Substitutions in a nanobody designed against a family 2 glycosyltransferase

The target was a glycosyltransferase family 2 protein from Enterobacteriaceae, possibly a single domain of it. The site comprised a helix, an exposed β-strand and neighbouring loops and helical residues. The binder was a 121-residue nanobody (VHH), and both chains were numbered sequentially, without an antibody numbering scheme. All structures and outcomes described here were computed, not measured.

Target sequence: MSETSLVSVYITTRNRPDMLDRALASLTKQTFRNFEVLICNDNSEAKYLSYYTNVIEKYNNSFNGLVYIVNENTMGACYSRNILIHQAKGEFVTGLDDDDYFFRKDLNFLFHLVS

Starting nanobody sequence: QVQLQESGGGLEQPGGSLRLSCATSGVIGNIKSLGWYRQAPGKQRELVATFLGSRIRIYADFVEGRFTISRDNAKNTVYLQMNGLRPEDTAVYYCHAKIENYELGTEDDYWGQGTQVTVSS

The predicted pose of the binder on its target:
């Protein structure tokens, strides 16, 4: 398994843009860098829309790739993960809920476990 | 004067593929977003996929992984690869850019003429 294999990290989120911000910040601190991030906002309430936009734009240049999808109706975590996985380009795919975070070496650790 | 020229539309079977292209020219200023909208008969124009800035790709949920937006900056062209086409994808597809005018401090929207995509039922 190549050390340069792309990893796709998918994140589902609803009504918690502060928690998404925290999750993304933790990903910027990973020592393994060859990953893309995919985010599905599962029809968060309108009052959060500008906060979500600000969070997404904050990380515009922080990752190899950033995909953002907003569901028009609340569809739940399983549907949201499925649409993100269909957009993912990585050889490996892993999830991170918006209230989770990776410690600095979590992606590197996971990559070495699979190799 | 900004120009957006679409191409690549046509008639396709369900499950088929099309690749749309949008060549941009005459841009003076910073492109804030560049991508694709569509409008089906009797419906409002809706986002399909767009770049926000240089690296963020935004997709509508109905895309469901079937379409991929990409760009070639050397050719000033944005693409929409459309796979797994469905009759519901039948629409006029428009290239759209939002461009910042540094001299006026404004952001303006620009639209192409549209290209028809038809997926037979």
């Amino acid at each position: 398994m190549s050390e340069t294999s792309l990893v796709s990290v998918y994140i589902t989120t609803r009504n918690r843009p502060d928690m998404l911000d925290r999750a993304l910040a933790s990903l910027t601190k990973q020592t393994f860098r060859n990953f893309e991030v995919l985010i599905c906002n599962d029809n968060s309430e309108a009052k959060y829309l500008s906060y979500y936009t600000n969070v997404i734009e904050k990380y515009n240049n922080s990752f190899n790739g950033l995909v953002y999808i907003v569901n028009e109706n609340t569809m739940g975590a399983c549907y949201s993960r499925n649409i993100l996985i269909h957009q993912a380009k990585g050889e490996f795919v892993t999830g991170l809920d918006d209230d989770d975070y990776f410690f600095r070496k979590d992606l590197n650790f996971l990559f070495h476990l699979v190799s | 004067q900004v120009q957006l020229q679409e191409s690549g539309g046509g008639l396709e079977q369900p499950g088929g593929s099309l690749r749309l292209s949008c060549a941009t020219s005459g841009v003076i200023g910073n492109i804030k977003s560049l991508g694709w909208y569509r409008q089906a008969p009797g419906k409002q124009r809706e986002l399909v996929a767009t770049f926000l800035g240089s690296r963020i790709r935004i997709y509508a949920d109905f895309v469901e992984g079937r379409f991929t937006i990409s760009r070639d900056n050397a050719k000033n062209t944005v693409y929409l690869q459309m796979n797994g086409l469905r009759p519901e994808d039948t629409a006029v597809y428009y290239c759209h850019a939002k461009i910042e005018n540094y001299e006026l401090g404004t952001e303006d929207d620009y639209w192409g003429q549209g290209t028809q995509v038809t997926v037979s039922s």

In the starting model, binder R57 and Y59, in CDR2, formed backbone hydrogen bonds with target L66 and Y68 in the manner of paired strands. Binder I56 lay against target I56, N60 and L66, and framework residues reached target N71, E72, Y79 and Q87. Each mutant was built on, and compared with, the current lead, initially this design. All substitutions were in the binder.

The model indicated that R to M at position 57, with Y to I at position 59, weakened the interface. Both residues kept their backbone hydrogen bonds, and M57 gained contact with target V67. However, I59 no longer reached target I69, and binder F67 lost its hydrogen bond to target Q87. Preserving the strand pairing was apparently not enough.

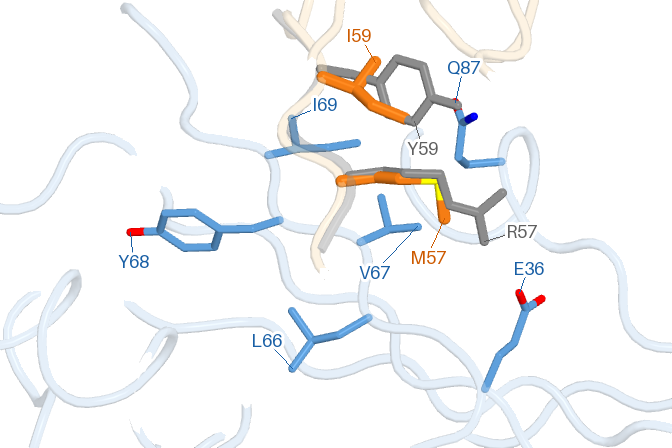
R to M at position 57 and Y to I at position 59 near target V67, Y68, I69 and Q87, with old side chains gray, new ones orange and target residues blue. In every panel, a dashed line is a polar contact in that particular model; the text follows the consensus of the predictions, so the two can differ.

The mutant with I to L at position 58 was predicted to be a much weaker binder than the current lead. I58 had rested against target Y68, whereas the mutant could not be placed reliably. Leucine is similarly hydrophobic, so the loss may reflect shape: isoleucine branches at the β-carbon, which suits an extended strand.

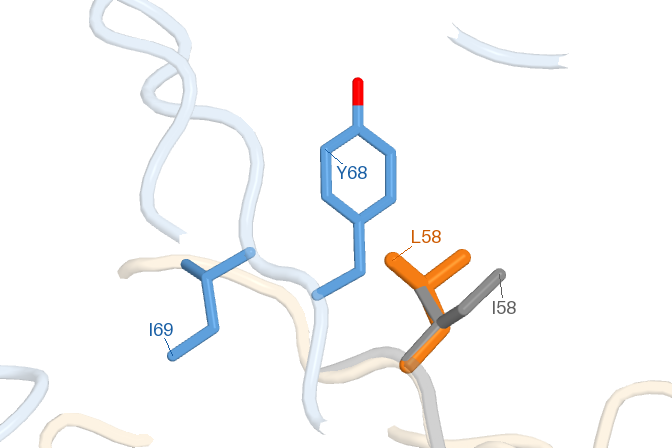
I to L at position 58 near target Y68 and I69, overlaid on the earlier pose.

With L to P at position 52 and R to D at position 55, the predicted hold on the target loosened greatly. L52 had contacted target E57, and R55 had hydrogen-bonded to the backbone of target F63. No dependable pose remained. Proline restricts the backbone and aspartate cannot donate arginine's hydrogen bonds, so either might have been responsible.

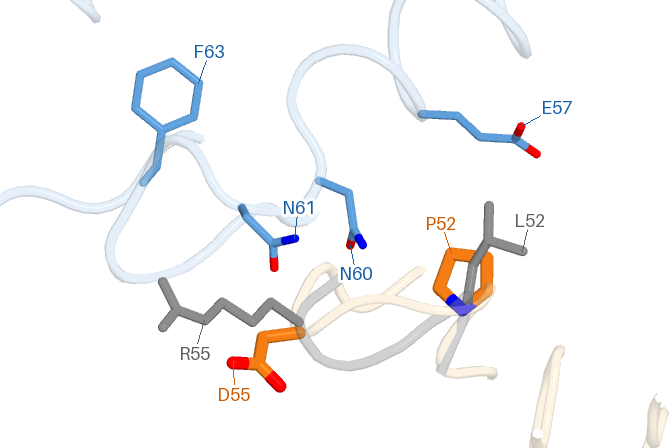
L to P at position 52 and R to D at position 55 near target E57 and F63, overlaid on the earlier pose.

In the model, I to Q at position 56, with R to T at position 57, made the nanobody a far looser binder, with an uncertain placement. Binder I56 had occupied the largely nonpolar patch at target I56 and L66, beside the strand pairing of R57. A polar glutamine plausibly suited that patch poorly, although its effect was not isolated.

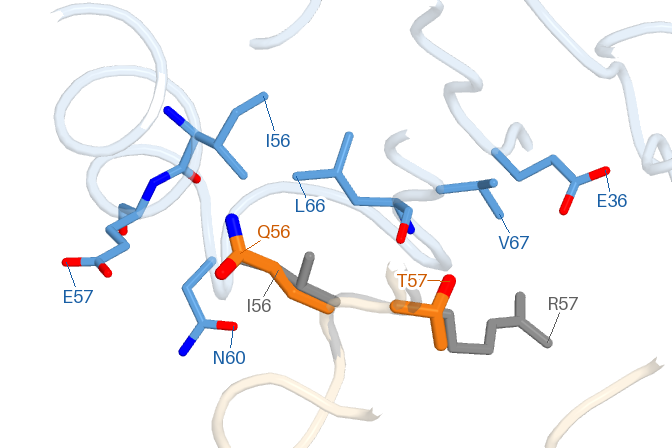
I to Q at position 56 and R to T at position 57 near target I56, N60 and L66, overlaid on the earlier pose.

With S to N at position 54 and Y to N at position 59, the modelled binder appeared to bind far less tightly, and no convincing arrangement emerged. S54 had only grazed target N60 and N61, while Y59 had covered target V67, I69 and Q87. Removal of the ring seemed the likelier cause, but the two effects could not be separated.

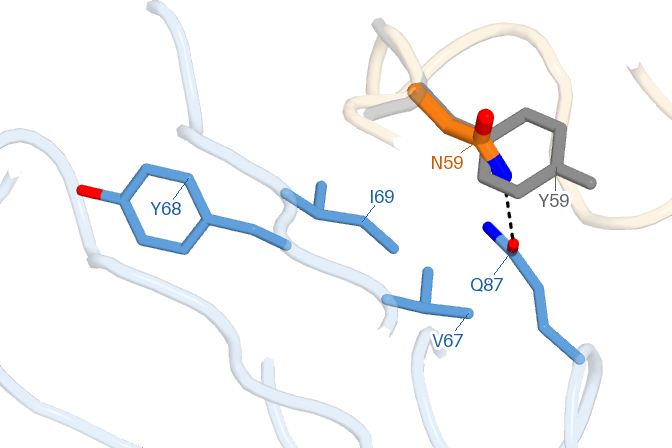
Y to N at position 59 near target V67, Y68, I69 and Q87.

The mutant with Y to S at position 59 was expected to bind much less tightly than the current lead. It too lacked a reliable pose. Serine is too short to span target V67, I69 and Q87, and this single substitution suggested that the side chain mattered in addition to the backbone bond with target Y68.

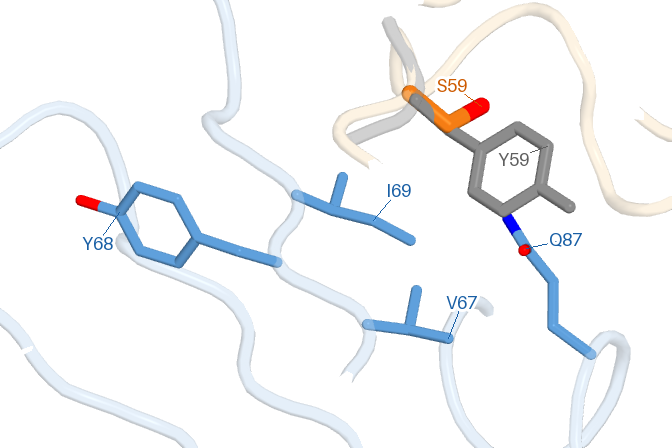
Y to S at position 59 near target V67, Y68, I69 and Q87.

According to the model, Y to R at position 59 severely weakened the interface, leaving the binding mode unresolved. Arginine is long, but flexible and charged, and was probably a poor replacement for a flat ring over the nonpolar target V67 and I69.

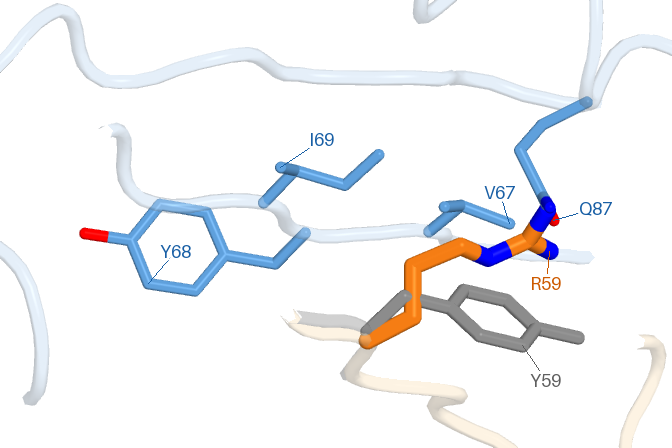
Y to R at position 59 near target V67, I69 and Q87, overlaid on the earlier pose.

The mutant with K to R at position 32 and S to F at position 33 was computed to be a stronger binder, and became the current lead. Neither original CDR1 residue had engaged the target consistently. R32 formed a salt bridge with target E57 and a hydrogen bond to target N54, as its forked guanidinium group readily allows, while F33 brushed target T53. Binder S54 and R55 gained hydrogen bonds to target N60, and R55 another to the backbone of target N64, although binder F67 lost its bond to target Q87. The contacts pointed toward R32, but neither substitution was tested alone.

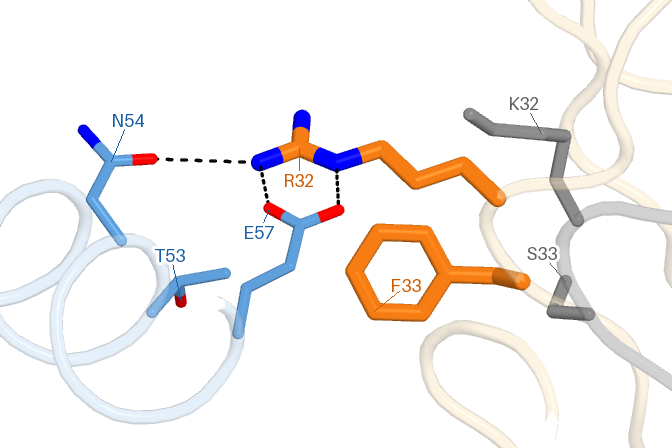
K to R at position 32 and S to F at position 33 near target T53, N54 and E57.

With Y to S at position 59, now in this new background, the computed hold on the target loosened. S59 kept the backbone bond to target Y68 and added one to target V70, but gave up the ring's contacts with target V67 and Q87. The penalty was milder than before, perhaps because the added bonds to the target helix kept the binder seated.

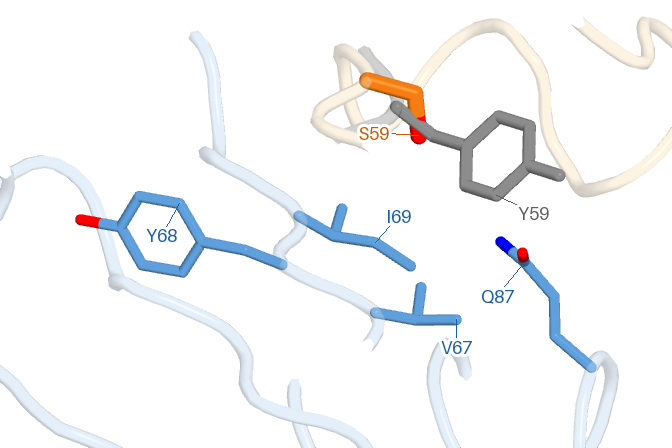
Y to S at position 59 near target V67, Y68 and Q87.

Y to W at position 59 was predicted to make the nanobody a much looser binder. Whereas tyrosine had lain against target V67 and Q87, the tryptophan mutant could not be positioned with confidence. Aromatic character alone was insufficient, possibly because the fused rings were too bulky for this space.

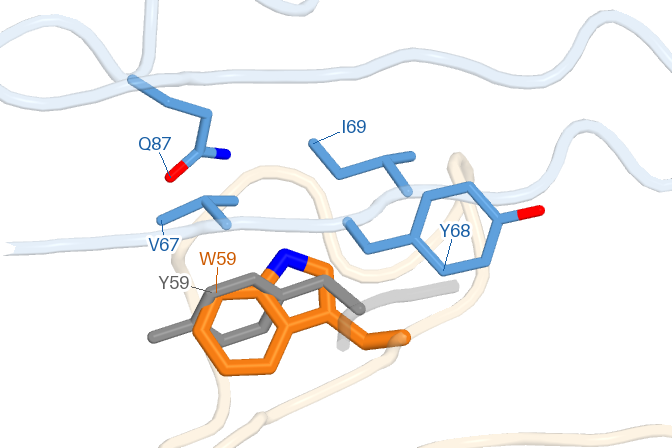
Y to W at position 59 near target V67, I69 and Q87.

With R to Y at position 57, the binder appeared in the model to bind far less tightly. Y57 retained the backbone bonds to target L66 and Y68 and added contact with target V67. Elsewhere, binder Y59 gained a backbone bond to target V70, binder D61 lost its bond to the backbone of target E72, and binder E100 approached the like-charged target E57. These mixed changes did not readily explain so large a loss.

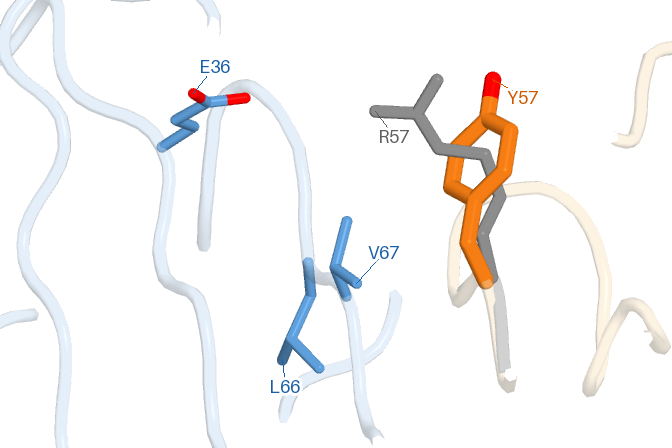
R to Y at position 57 near target E36, L66 and V67.

The mutant with Y to F at position 59 was expected to bind more tightly, and replaced the current lead. F59 kept the contact with target V67 and the backbone bond to Y68, left Q87, and added a backbone bond to target V70. Binder D61 also came against target Y79. Removing only the hydroxyl may have let the ring settle better on the nonpolar strand surface.

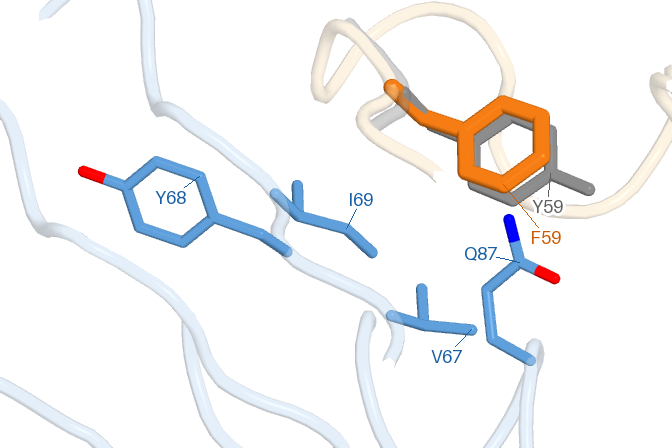
Y to F at position 59 near target V67, Y68, I69 and Q87.

The model indicated that G to R at position 53 strengthened the interface, and this substitution was also carried forward. Glycine had scarcely reached target N60, whereas R53 lay along target E57 and N60 and formed a salt bridge with E57. Binder F59 regained contact with target Q87 but lost its bond to V70. The gain probably came from filling unused space with a charge complementary to the helix.

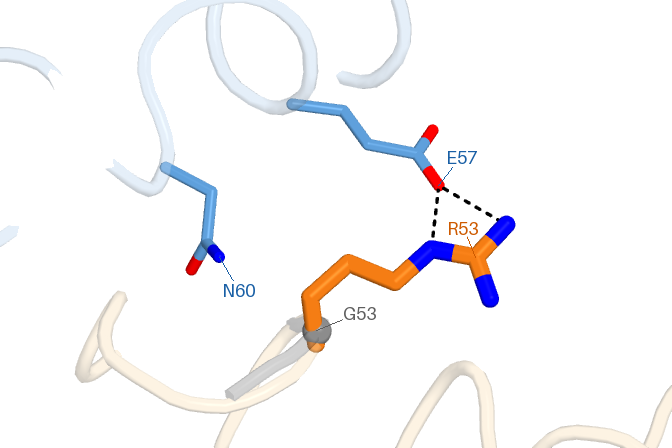
G to R at position 53 near target E57 and N60.

The mutant with R to W at position 55 and R to Y at position 57 was predicted to be a far weaker binder. The pose shifted, and neither new residue engaged the target consistently. R55's hydrogen bonds to target N60, F63 and N64 disappeared, as did the strand pairing at position 57. Tyrosine there had already fared badly alone, so the cost of tryptophan remained unclear.

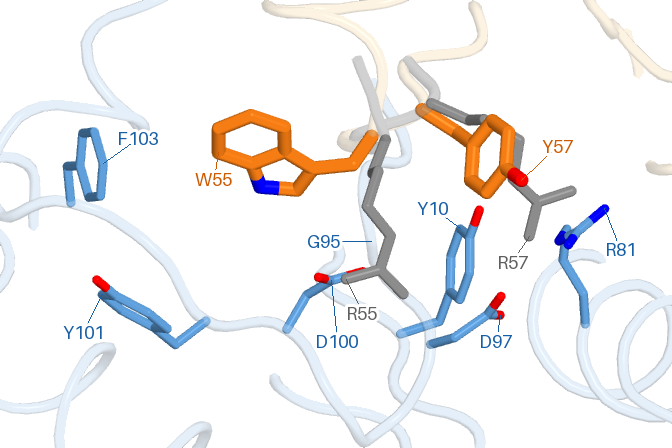
R to W at position 55 and R to Y at position 57 with target Y10, R81, D97, D100 and Y101, the old binder overlaid on the new pose.

With I to F at position 56 and R to W at position 57, the modelled hold loosened sharply, and no trustworthy pose was found. Binder I56 had nestled among target I56, E57, N60 and L66, and adjacent rings may have crowded this patch and the strand pairing. Any benefit from moving R57's charge away from target K89 did not compensate.

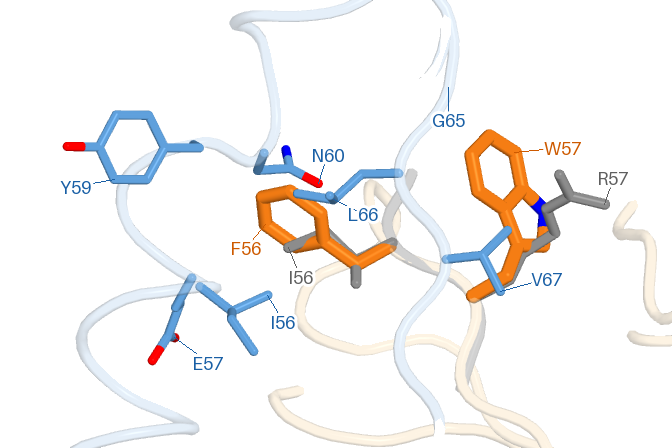
I to F at position 56 and R to W at position 57 near target I56, E57, N60 and L66, overlaid on the earlier pose.

R to V at position 57, with F to V at position 59, was computed to make the nanobody a looser binder. Both valines maintained the strand pairing, and the like-charge approach to target K89 disappeared. However, V59 did not contact target V67 or Q87, and binder D61 exchanged its hydrogen bond to target Y79 for one to the E72 backbone. Reduced side-chain coverage was a plausible cause.

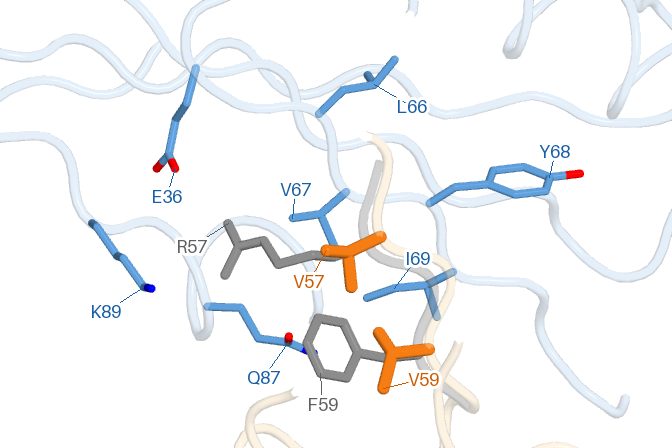
R to V at position 57 and F to V at position 59 near target V67, Y68, Q87 and K89.

With I to E at position 58, the binder appeared by prediction to bind much less tightly, and its placement became doubtful. The substitution put a carboxylate where isoleucine had met the ring of target Y68. Together with the leucine result, this suggested a need for both nonpolar character and a particular shape.

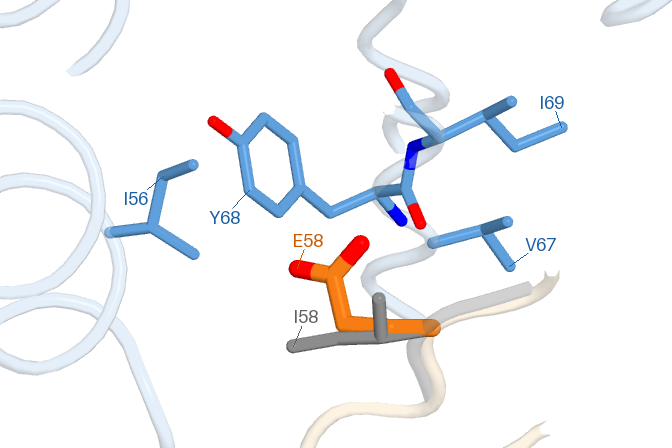
I to E at position 58 near target Y68, overlaid on the earlier pose.

The mutant with S to T at position 54 was expected to bind about as well as the current lead, which was retained. Threonine preserved the hydroxyl group and the hydrogen bonds to target N60, and its extra methyl group apparently added little.

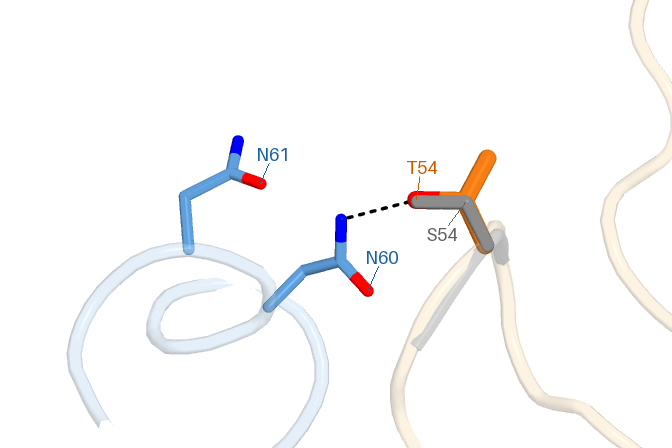
S to T at position 54 near target N60 and N61.

The best design overall carried K to R at position 32, S to F at position 33, G to R at position 53 and Y to F at position 59. It was predicted to bind far better than the starting design, with a confidently modelled interface.

Final nanobody sequence: QVQLQESGGGLEQPGGSLRLSCATSGVIGNIRFLGWYRQAPGKQRELVATFLRSRIRIFADFVEGRFTISRDNAKNTVYLQMNGLRPEDTAVYYCHAKIENYELGTEDDYWGQGTQVTVSS

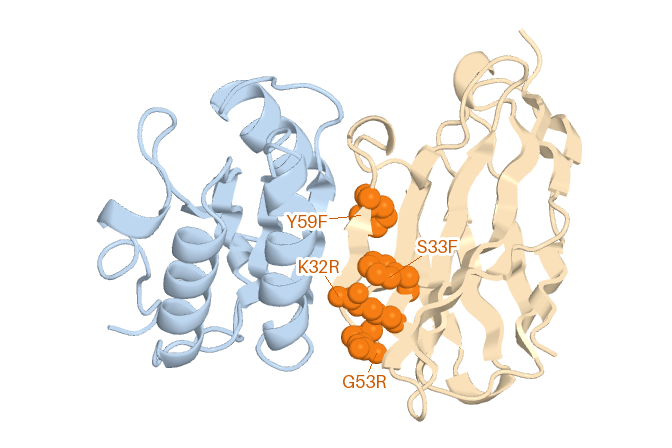
The final complex, with the target pale blue, the binder pale orange and side chains differing from the start as orange spheres.

The predictions favored a binder that paired its CDR2 backbone with target L66 and Y68 and covered the surrounding surface with closely fitting side chains. They favored isoleucine at binder position 58 against target Y68, and phenylalanine at position 59 against target V67, with tyrosine next best. Isoleucine at position 56 sat on the nonpolar patch, although it was never replaced alone. Along the target helix, they favored arginine at position 53 and the pair R32 and F33, with both arginines bridging to target E57. Serine or threonine suited position 54 beside target N60, and R55 supplied hydrogen bonds to the adjoining loop.

The predictions disfavored small, charged or oversized residues at position 59, leucine or glutamate at position 58, and tyrosine at position 57. Every mutant that replaced R55 or R57 fared worse, though nearly all carried a second substitution, so the predictions favored keeping both arginines.